Reshaping a minibinder against a NIPSNAP domain-containing protein

The target was a NIPSNAP domain-containing protein from Pseudomonadota, or possibly one domain of it: MKNIKMALLTSILALSIATSTAAQESSYSYGTVWEAHGIHVLPGQFENYMDHLAGSWKQIYEYAKKEGHVVDYHVLATNNARKGEPDLMLVIEYKDYMKTAEYQAFQKKIDELLATNERKADKEYGERENMRETLSSMQFHELDLK

The starting design was a minibinder of 70 residues: SERERRRLIQEAYRQAADRYLALLAEARRRGDPELRRALRNYVSRIRINPGTTVYFHFNGDGATPVVVDE

Predicted complex (target, then binder):
């Protein structure tokens, strides 16, 4: 009785392994990693927020593109936003996930590039919080159809 | 497998983003300036497998995805 049960468990495990290795070729492959952040811009703040995006925000992603971490980025204005929907979608396409050492090097270079410090960063963050609300943050991986 | 790894990372991002957005909403509702300051550089750390941890660095205008193979 116990040996039969152990044999069935082994068979189930072997079947699971076989199904994981008997992979049928998918009609897609994994591509790059995308993020989309939905932004509500507060009344009277659109030009200020766009100045932020054209300034330090753009500097970060231009550098990330130069380093091969970011493929591209987009700022999309929503043409038909309904109540509670974002005014802007901030879209970033990453080549892949960074490893820890890559990220630490990236962050160090960004801090140097922006010539920032704790007082400046704190002030600028407070200003951004008065310009917009972050409504959503979604991540995707692209599926490349074959 | 890469498919399973990516699925686990996506679930980790969903959890991290949901928590971050909930904290942003709480900070706004309560008018809590200390919580708002703490959310300036919010880092979510999630272990998805033995030897693999995912970090997401949220700043309100983006989230840098980092995967650590330990």
């Amino acid at each position: 009785m116990k040996n039969i049960k152990m044999a069935l468990l082994t068979s189930i495990l072997a079947l699971s392994i076989a199904t994981s290795t008997a992979a049928q070729e998918s009609s897609y492959s994994y591509g790059t990693v995308w993020e989309a952040h939905g932004i509500h811009v507060l009344p009277g703040q659109f030009e200020n927020y766009m100045d932020h995006l054209a300034g330090s925000w753009k500097q970060i992603y231009e550098y990330a593109k130069k380093e091969g971490h970011v493929v591209d980025y987009h700022v999309l204005a929503t043409n038909n936003a309904r109540k509670g929907e974002p005014d802007l979608m901030l879209v970033i396409e990453y080549k892949d996930y960074m490893k820890t050492a890559e990220y630490q090097a990236f962050q160090k270079k960004i801090d140097e590039l922006l010539a920032t410090n704790e007082r400046k960063a704190d002030k600028e963050y407070g200003e951004r919080e008065n310009m917009r609300e972050t409504l959503s943050s979604m991540q995707f991986h692209e599926l490349d159809l074959k | 497998s890469e498919r399973e790894r990516r699925r686990l990372i996506q679930e980790a991002y969903r959890q991290a983003a949901d928590r971050y957005l909930a904290l942003l909403a709480e900070a706004r509702r309560r008018g809590d300036p200390e919580l708002r300051r703490a959310l300036r550089n919010y880092v979510s750390r999630i272990r998805i497998n033995p030897g693999t941890t995912v970090y997401f660095h949220f700043n309100g205008d983006g989230a840098t995805p980092v995967v650590v193979d330990e």

The site spanned strands, helices and loops of the target. The binder's first helix lay along the target strands bearing Y30 and E133 to H141, while its second helix faced target E118, D122 and Y125. A binder loop placed D61 beside target R128 and R132, and the binder's third strand ran alongside target Y97 and M98, near Y103.

Every structure and outcome here was a computational prediction, and nothing was measured in a laboratory. Each variant carried one or two swaps made on the best design so far, called the incumbent, and was compared with it.

The first variant combined Y13V and V68W, and its predicted affinity fell far below that of the starting design. Binder Y13, in the first helix, had rested against target S137, M138 and Q139, whereas V68 in the third strand only grazed target T100. The variant could not be placed reliably on the target. Valine may have been too short to replace the ring, but the added tryptophan could also have been responsible.

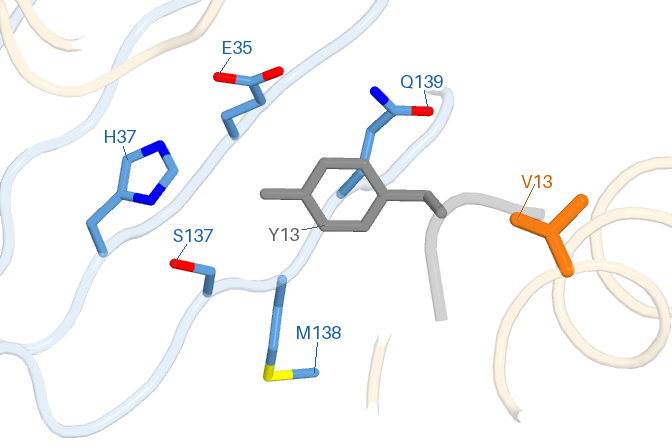
Y13V near target S137, M138 and Q139, with the variant laid onto the incumbent's pose and the old side chain gray, the new one orange and target residues blue. The close-ups each come from a single predicted structure, whose polar contacts are dashed; the text follows the consensus of the predictions, so the two can differ.

Making D61M and V66A in the binder left predicted binding about as it was. The loop aspartate had formed salt bridges with target R128 and R132 and hydrogen bonds with Y49 and H52. Methionine exchanged these for packing against target W57, I60 and R128. In the third strand, A66 gave up target Y103 for Y97 and took over a backbone bond to M98 from binder P65. Gains may have offset losses, and the incumbent stayed.

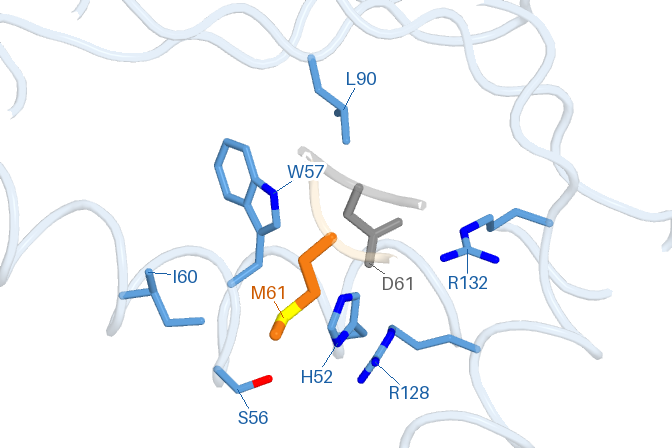
D61M among target H52, W57, I60, R128 and R132.

With R6G and Y13V, both in the first helix, the modelled complex seemed far more loosely bound. Binder R6 had lain against target Y30 and H141, bonded to the backbone of G31 and paired with D96. Glycine has no side chain for such work and tends to destabilize helices. No dependable pose emerged, as in the earlier variant containing Y13V, so the cost of R6G alone remained unknown.

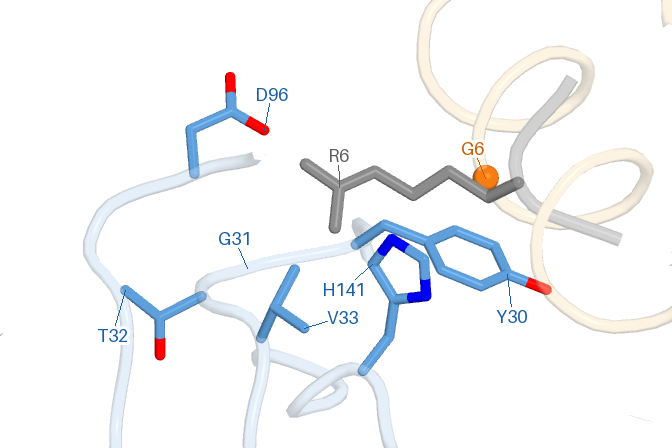
R6G beside target Y30, G31, D96 and H141.

Following F58R, the complex was predicted to be much less stable. Binder F58, in the second strand, had made only glancing contact with target S137, and the variant had no trustworthy pose, so the contacts did not explain the loss. One possibility was that the phenylalanine supported the binder's own fold in a way that a charged side chain could not.

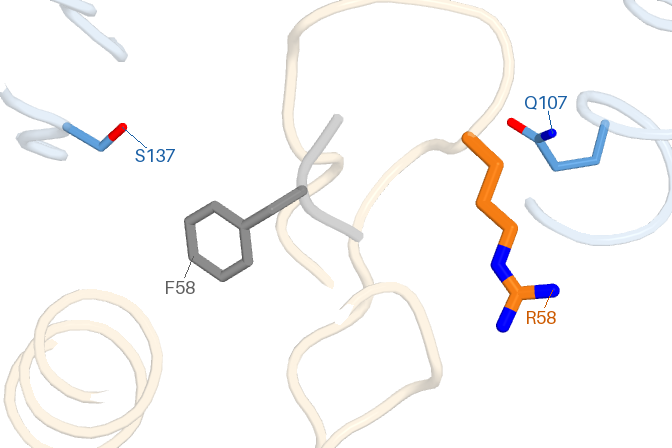
F58R near target Q107 and S137, with the variant laid onto the incumbent's pose.

The computed affinity of the R3K variant showed no real departure from the incumbent, and the swap was not kept. Near the start of the first helix, lysine leaned on target Y30 just as arginine had. Either long, positively charged side chain apparently served against that ring.

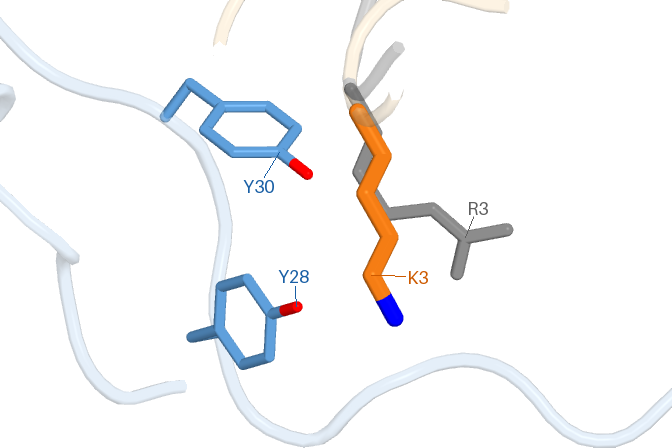
R3K beside target Y28 and Y30.

V66D in the binder was predicted to weaken binding greatly. The third-strand valine had packed against target Y103, and with aspartate no reliable arrangement was found. Since alanine had been tolerated here alongside D61M, the likelier problem was the cost of stripping water from a charged group on a largely nonpolar patch.

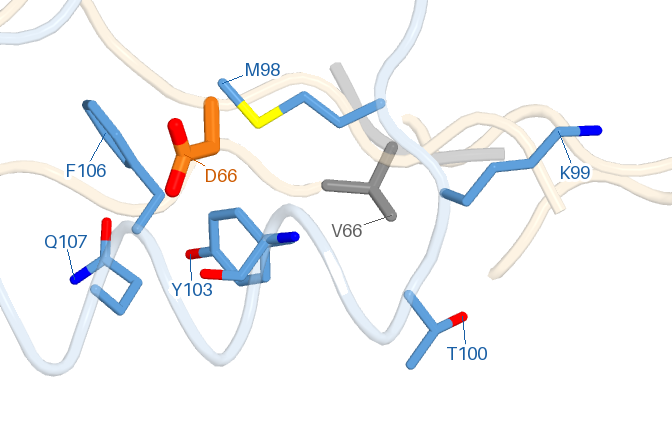
V66D near target M98, K99, T100 and Y103, with the variant laid onto the incumbent's pose.

With H57Q, the modelled complex seemed about as tightly bound as before, and the incumbent stood. In the second strand, glutamine preserved histidine's hydrogen bond to target Y103 but not its packing on that ring. Backbone bonds from binder A63 to target E35 and from binder P65 to target M98 also disappeared, at no evident net cost.

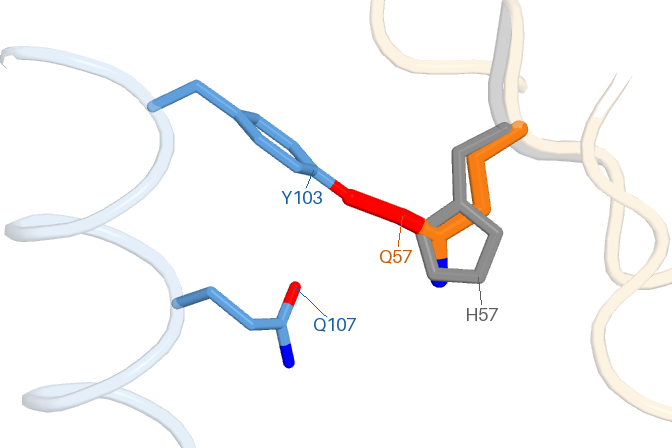
H57Q beside target Y103 and Q107.

Following L21W and P65L, the predicted complex was less stable. In the first helix, tryptophan still touched target T134 but shifted from S136 to S137. In the third strand, leucine retained target Y94 and reached Y103, losing Y97 and the backbone bond to M98. Binder R28 also lost its packing against target E133. Although new contacts formed around the loop, the larger side chains may have pushed the binder out of its earlier fit.

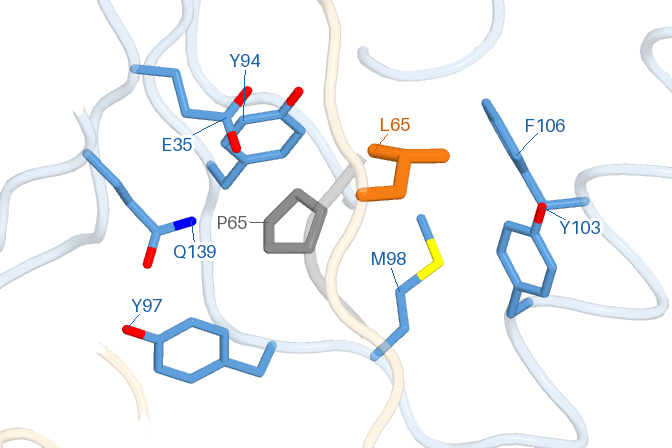
P65L among target Y94, Y97, M98 and Y103.

For E2Y with A17L, predicted affinity declined steeply from the incumbent. Both lay in the first helix, where E2 had rested on target Y30 and A17 had just brushed target S137. The variant's placement was too uncertain to interpret. Leucine might have crowded the helix where it approached the target strand, though neither swap was tested alone.

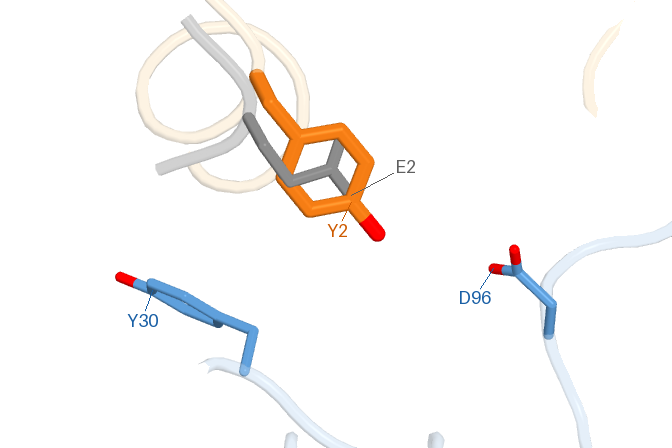
E2Y beside target Y30 and D96.

Together, Q10N and A63R in the binder greatly weakened predicted binding. Q10, in the first helix, had packed and hydrogen bonded with target H141, while the third-strand backbone at A63 had bonded to target E35 and Y94. No credible pose remained. Asparagine may have fallen short of its partner, or arginine may have lacked room where the backbone ran so close to the target.

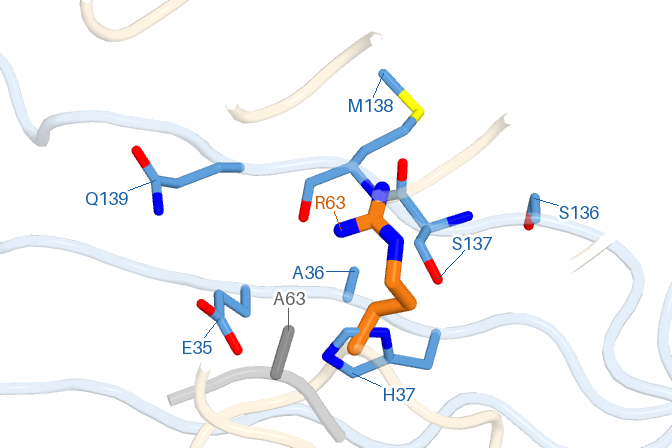
A63R near target E35, H37 and S137, with the variant laid onto the incumbent's pose.

With H57Y, the modelled complex seemed more tightly bound, and this variant became the incumbent. Tyrosine packed against target Y103 without the hydrogen bond that histidine and glutamine had made, suggesting that a broader aromatic face was worth more here than a polar link. Elsewhere, binder V66 gained contact with target M98, and binder R37 traded its salt bridge with target D122 for packing.

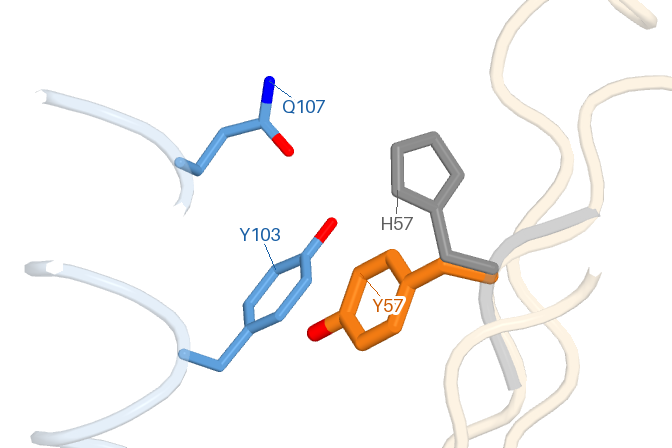
H57Y beside target Y103 and Q107.

Following L24E and P65A, the complex was predicted to be more stable, and both swaps were carried forward with Y57. In the first helix, leucine had scarcely reached target Y125, E129 and T134, whereas glutamate lay against E129 despite their like charges. In the third strand, alanine lost target Y94 but kept Y97 and the backbone bond to M98. New hydrogen bonds joined binder Q10 to the target Q139 backbone, binder Y13 to target S137, and binder Y20 to target Y125, although binder R28 lost its salt bridge with target E133. The first helix may have seated better, but neither swap could be credited alone.

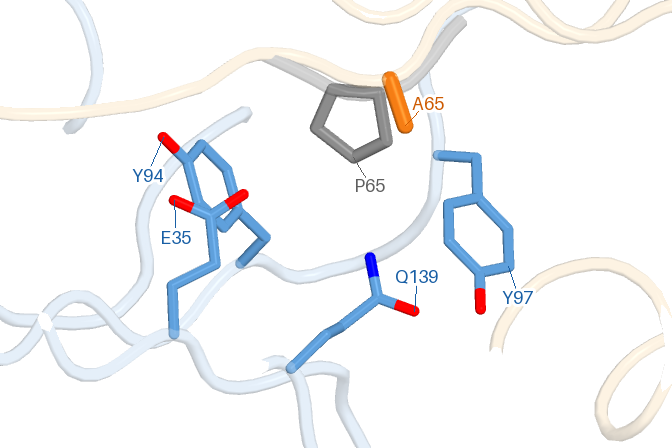
P65A among target E35, Y94, Y97 and Q139.

The predicted affinity of a variant with R28E and G62Q dropped far below the new incumbent's. Binder R28, in the first helix, had paired with target E129 and bonded to the backbones of E129 and R132, while glutamate made no lasting contact. In the loop, glutamine reached target W57 and Y61 where glycine had hardly touched anything, but the binder's backbone bonds from A63 to target E35 and from A65 to target M98 were lost. Charge repulsion and loop distortion were both plausible causes.

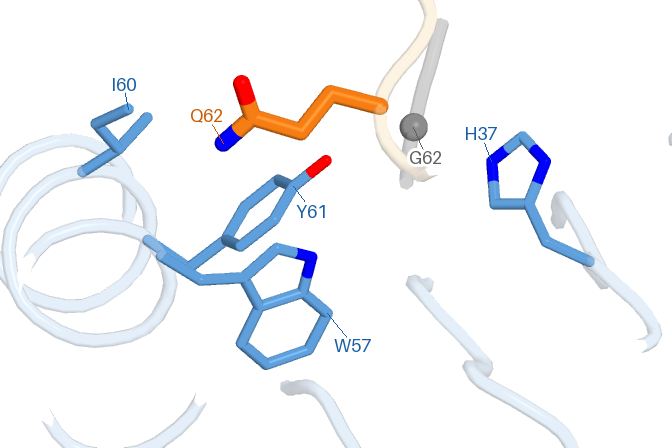
G62Q among target H37, W57, I60 and Y61.

E24L and A63V in the binder weakened predicted binding. The restored leucine only skimmed target E129 and T134, and the hydrogen bonds from binder Q10 to target Q139 and binder Y20 to target Y125 vanished. Valine met target H37 and kept the backbone bond to Y94, but lost the one to E35. The decline could have come from the helix, the strand or both.

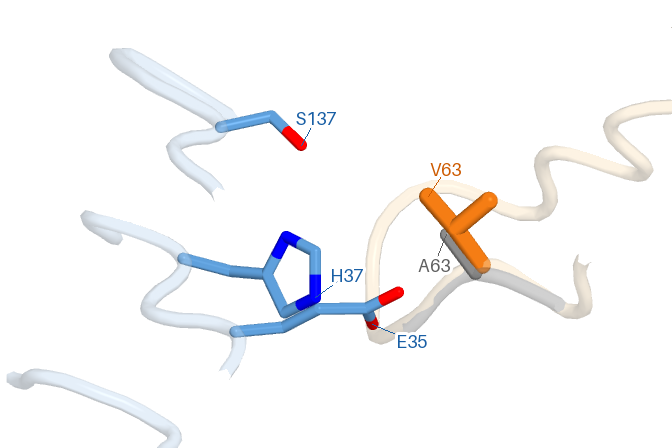
A63V beside target E35, H37 and S137.

With R28N and V66E, the modelled complex seemed more loosely bound. Asparagine still hydrogen bonded to target E129 but could not supply arginine's salt bridge. Glutamate kept target Y103 and bonded to T100, yet left M98 and K99, and neighboring binder A65 lost its backbone bond to target M98. As with V66D, an acid may have suited this strand position poorly, although R28N could have contributed.

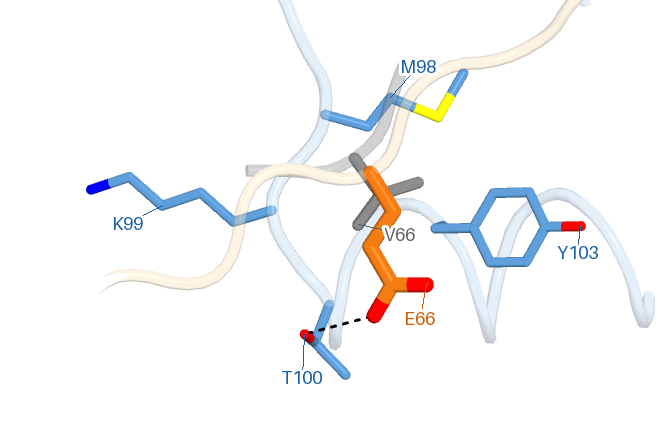
V66E among target M98, K99, T100 and Y103.

Following A63Y alone, the computed complex was less stable. Tyrosine made only marginal contact with target Y61, and the backbone bonds to target E35 and Y94 were gone. Farther along the strand, binder V66 slipped off target M98 and K99. This isolated swap supported what the arginine and valine variants had suggested, that position 63 had little room for more than a methyl group.

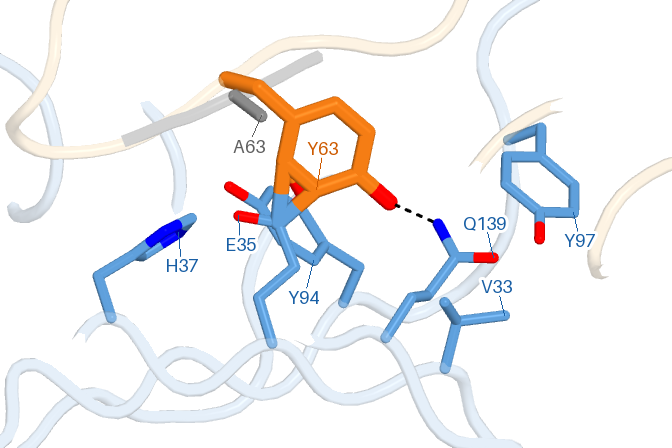
A63Y among target E35, H37, Y94 and Y97.

For L39G with N41V, both in the second helix, predicted affinity declined from the incumbent. Leucine had lightly touched target Y125, and glycine bonded to it through the backbone. Position 41 made no consistent target contact before or after. Binder Y20 lost its bond to target Y125, and packing against target D122 and M98 was reduced. Glycine and valine are both poor helix formers, so the effect may have been indirect.

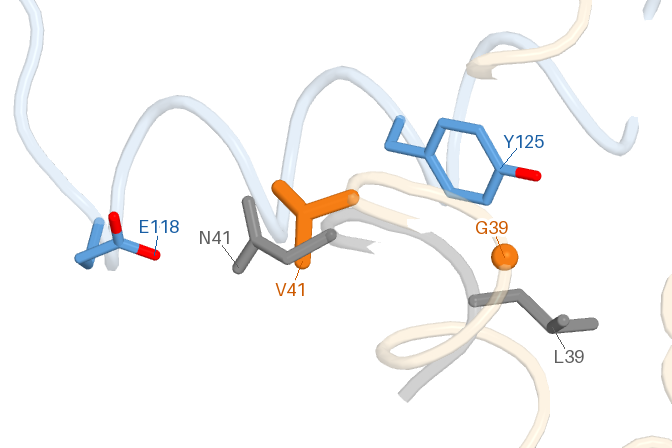
L39G and N41V with target E118 and Y125.

E24R and G60R in the binder were predicted to weaken binding. R24 replaced the like-charge contact with a salt bridge to target E129, but sat near the positive target R132. In the loop, R60 touched target I60 and forfeited glycine's backbone bond to target T134. The hydrogen bonds from binder Q10 to target Q139 and binder Y20 to target Y125 were also lost. The loop may have needed glycine's flexibility, though the two swaps were not separated.

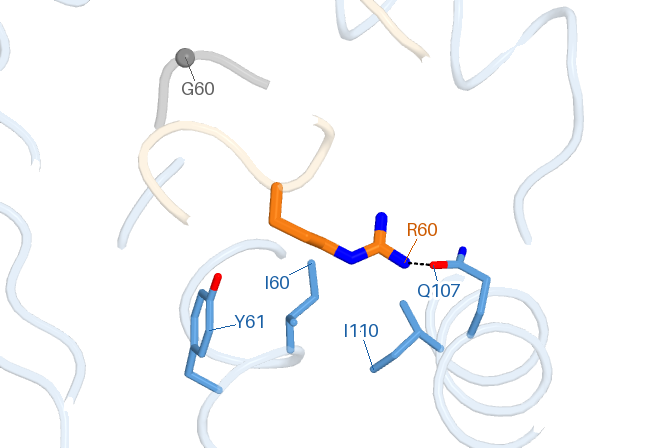
G60R near target I60, Y61, Q107 and I110, with the old binder laid onto the new pose.

With Y13F and N59D, the modelled complex seemed more tightly bound, and both swaps were kept. In the first helix, phenylalanine preserved the packing against target E35, S137, M138 and Q139 while giving up the hydrogen bond to S137, so the hydroxyl appeared dispensable. In the loop, aspartate retained asparagine's backbone bond to target R132. Its charge might have complemented that arginine, but no new contact accounted for the gain.

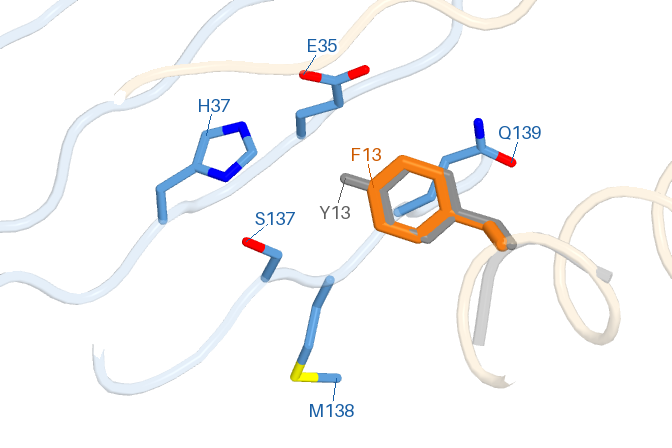
Y13F among target E35, S137, M138 and Q139.

This last variant was the best overall. It carried Y13F, L24E, H57Y, N59D and P65A, had a confidently modelled interface, and was predicted to bind far better than the starting design.

Its sequence was: SERERRRLIQEAFRQAADRYLALEAEARRRGDPELRRALRNYVSRIRINPGTTVYFYFDGDGATAVVVDE

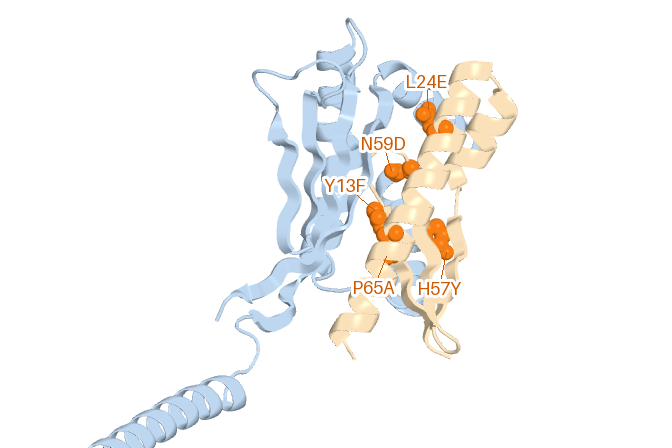
The whole final complex, with the target pale blue, the binder pale orange and side chains that differ from the start shown as orange spheres.

Along the binder's first helix, the predictions favored an aromatic ring at position 13 against target S137 to Q139, and arginine at 28 beside target E129. The best design also retained R6 against target Y30 and H141, Q10 by target Q139, and L21 on target T134 and S136. Variants altering these three fared worse, although each carried a second swap. Glutamate at 24 was favored in combination with alanine at 65, despite its acidic neighbor on the target.

In the binder's strands and loop, the clearest predicted preferences were tyrosine at 57 against target Y103, phenylalanine over arginine at 58, a small residue at 63 and an uncharged one at 66. Compact side chains from 63 to 67 appeared to let the backbone bond to target E35, Y94 and M98. The favored loop had aspartate at 59 and 61 near target R132, with glycine at 60 and 62, although methionine at 61 was tolerated alongside V66A. The predictions argued against bulk at 63 and acids at 66 and, less certainly because the swaps came in pairs, against shrinking 13, removing the positive charge at 28 or replacing the loop glycines.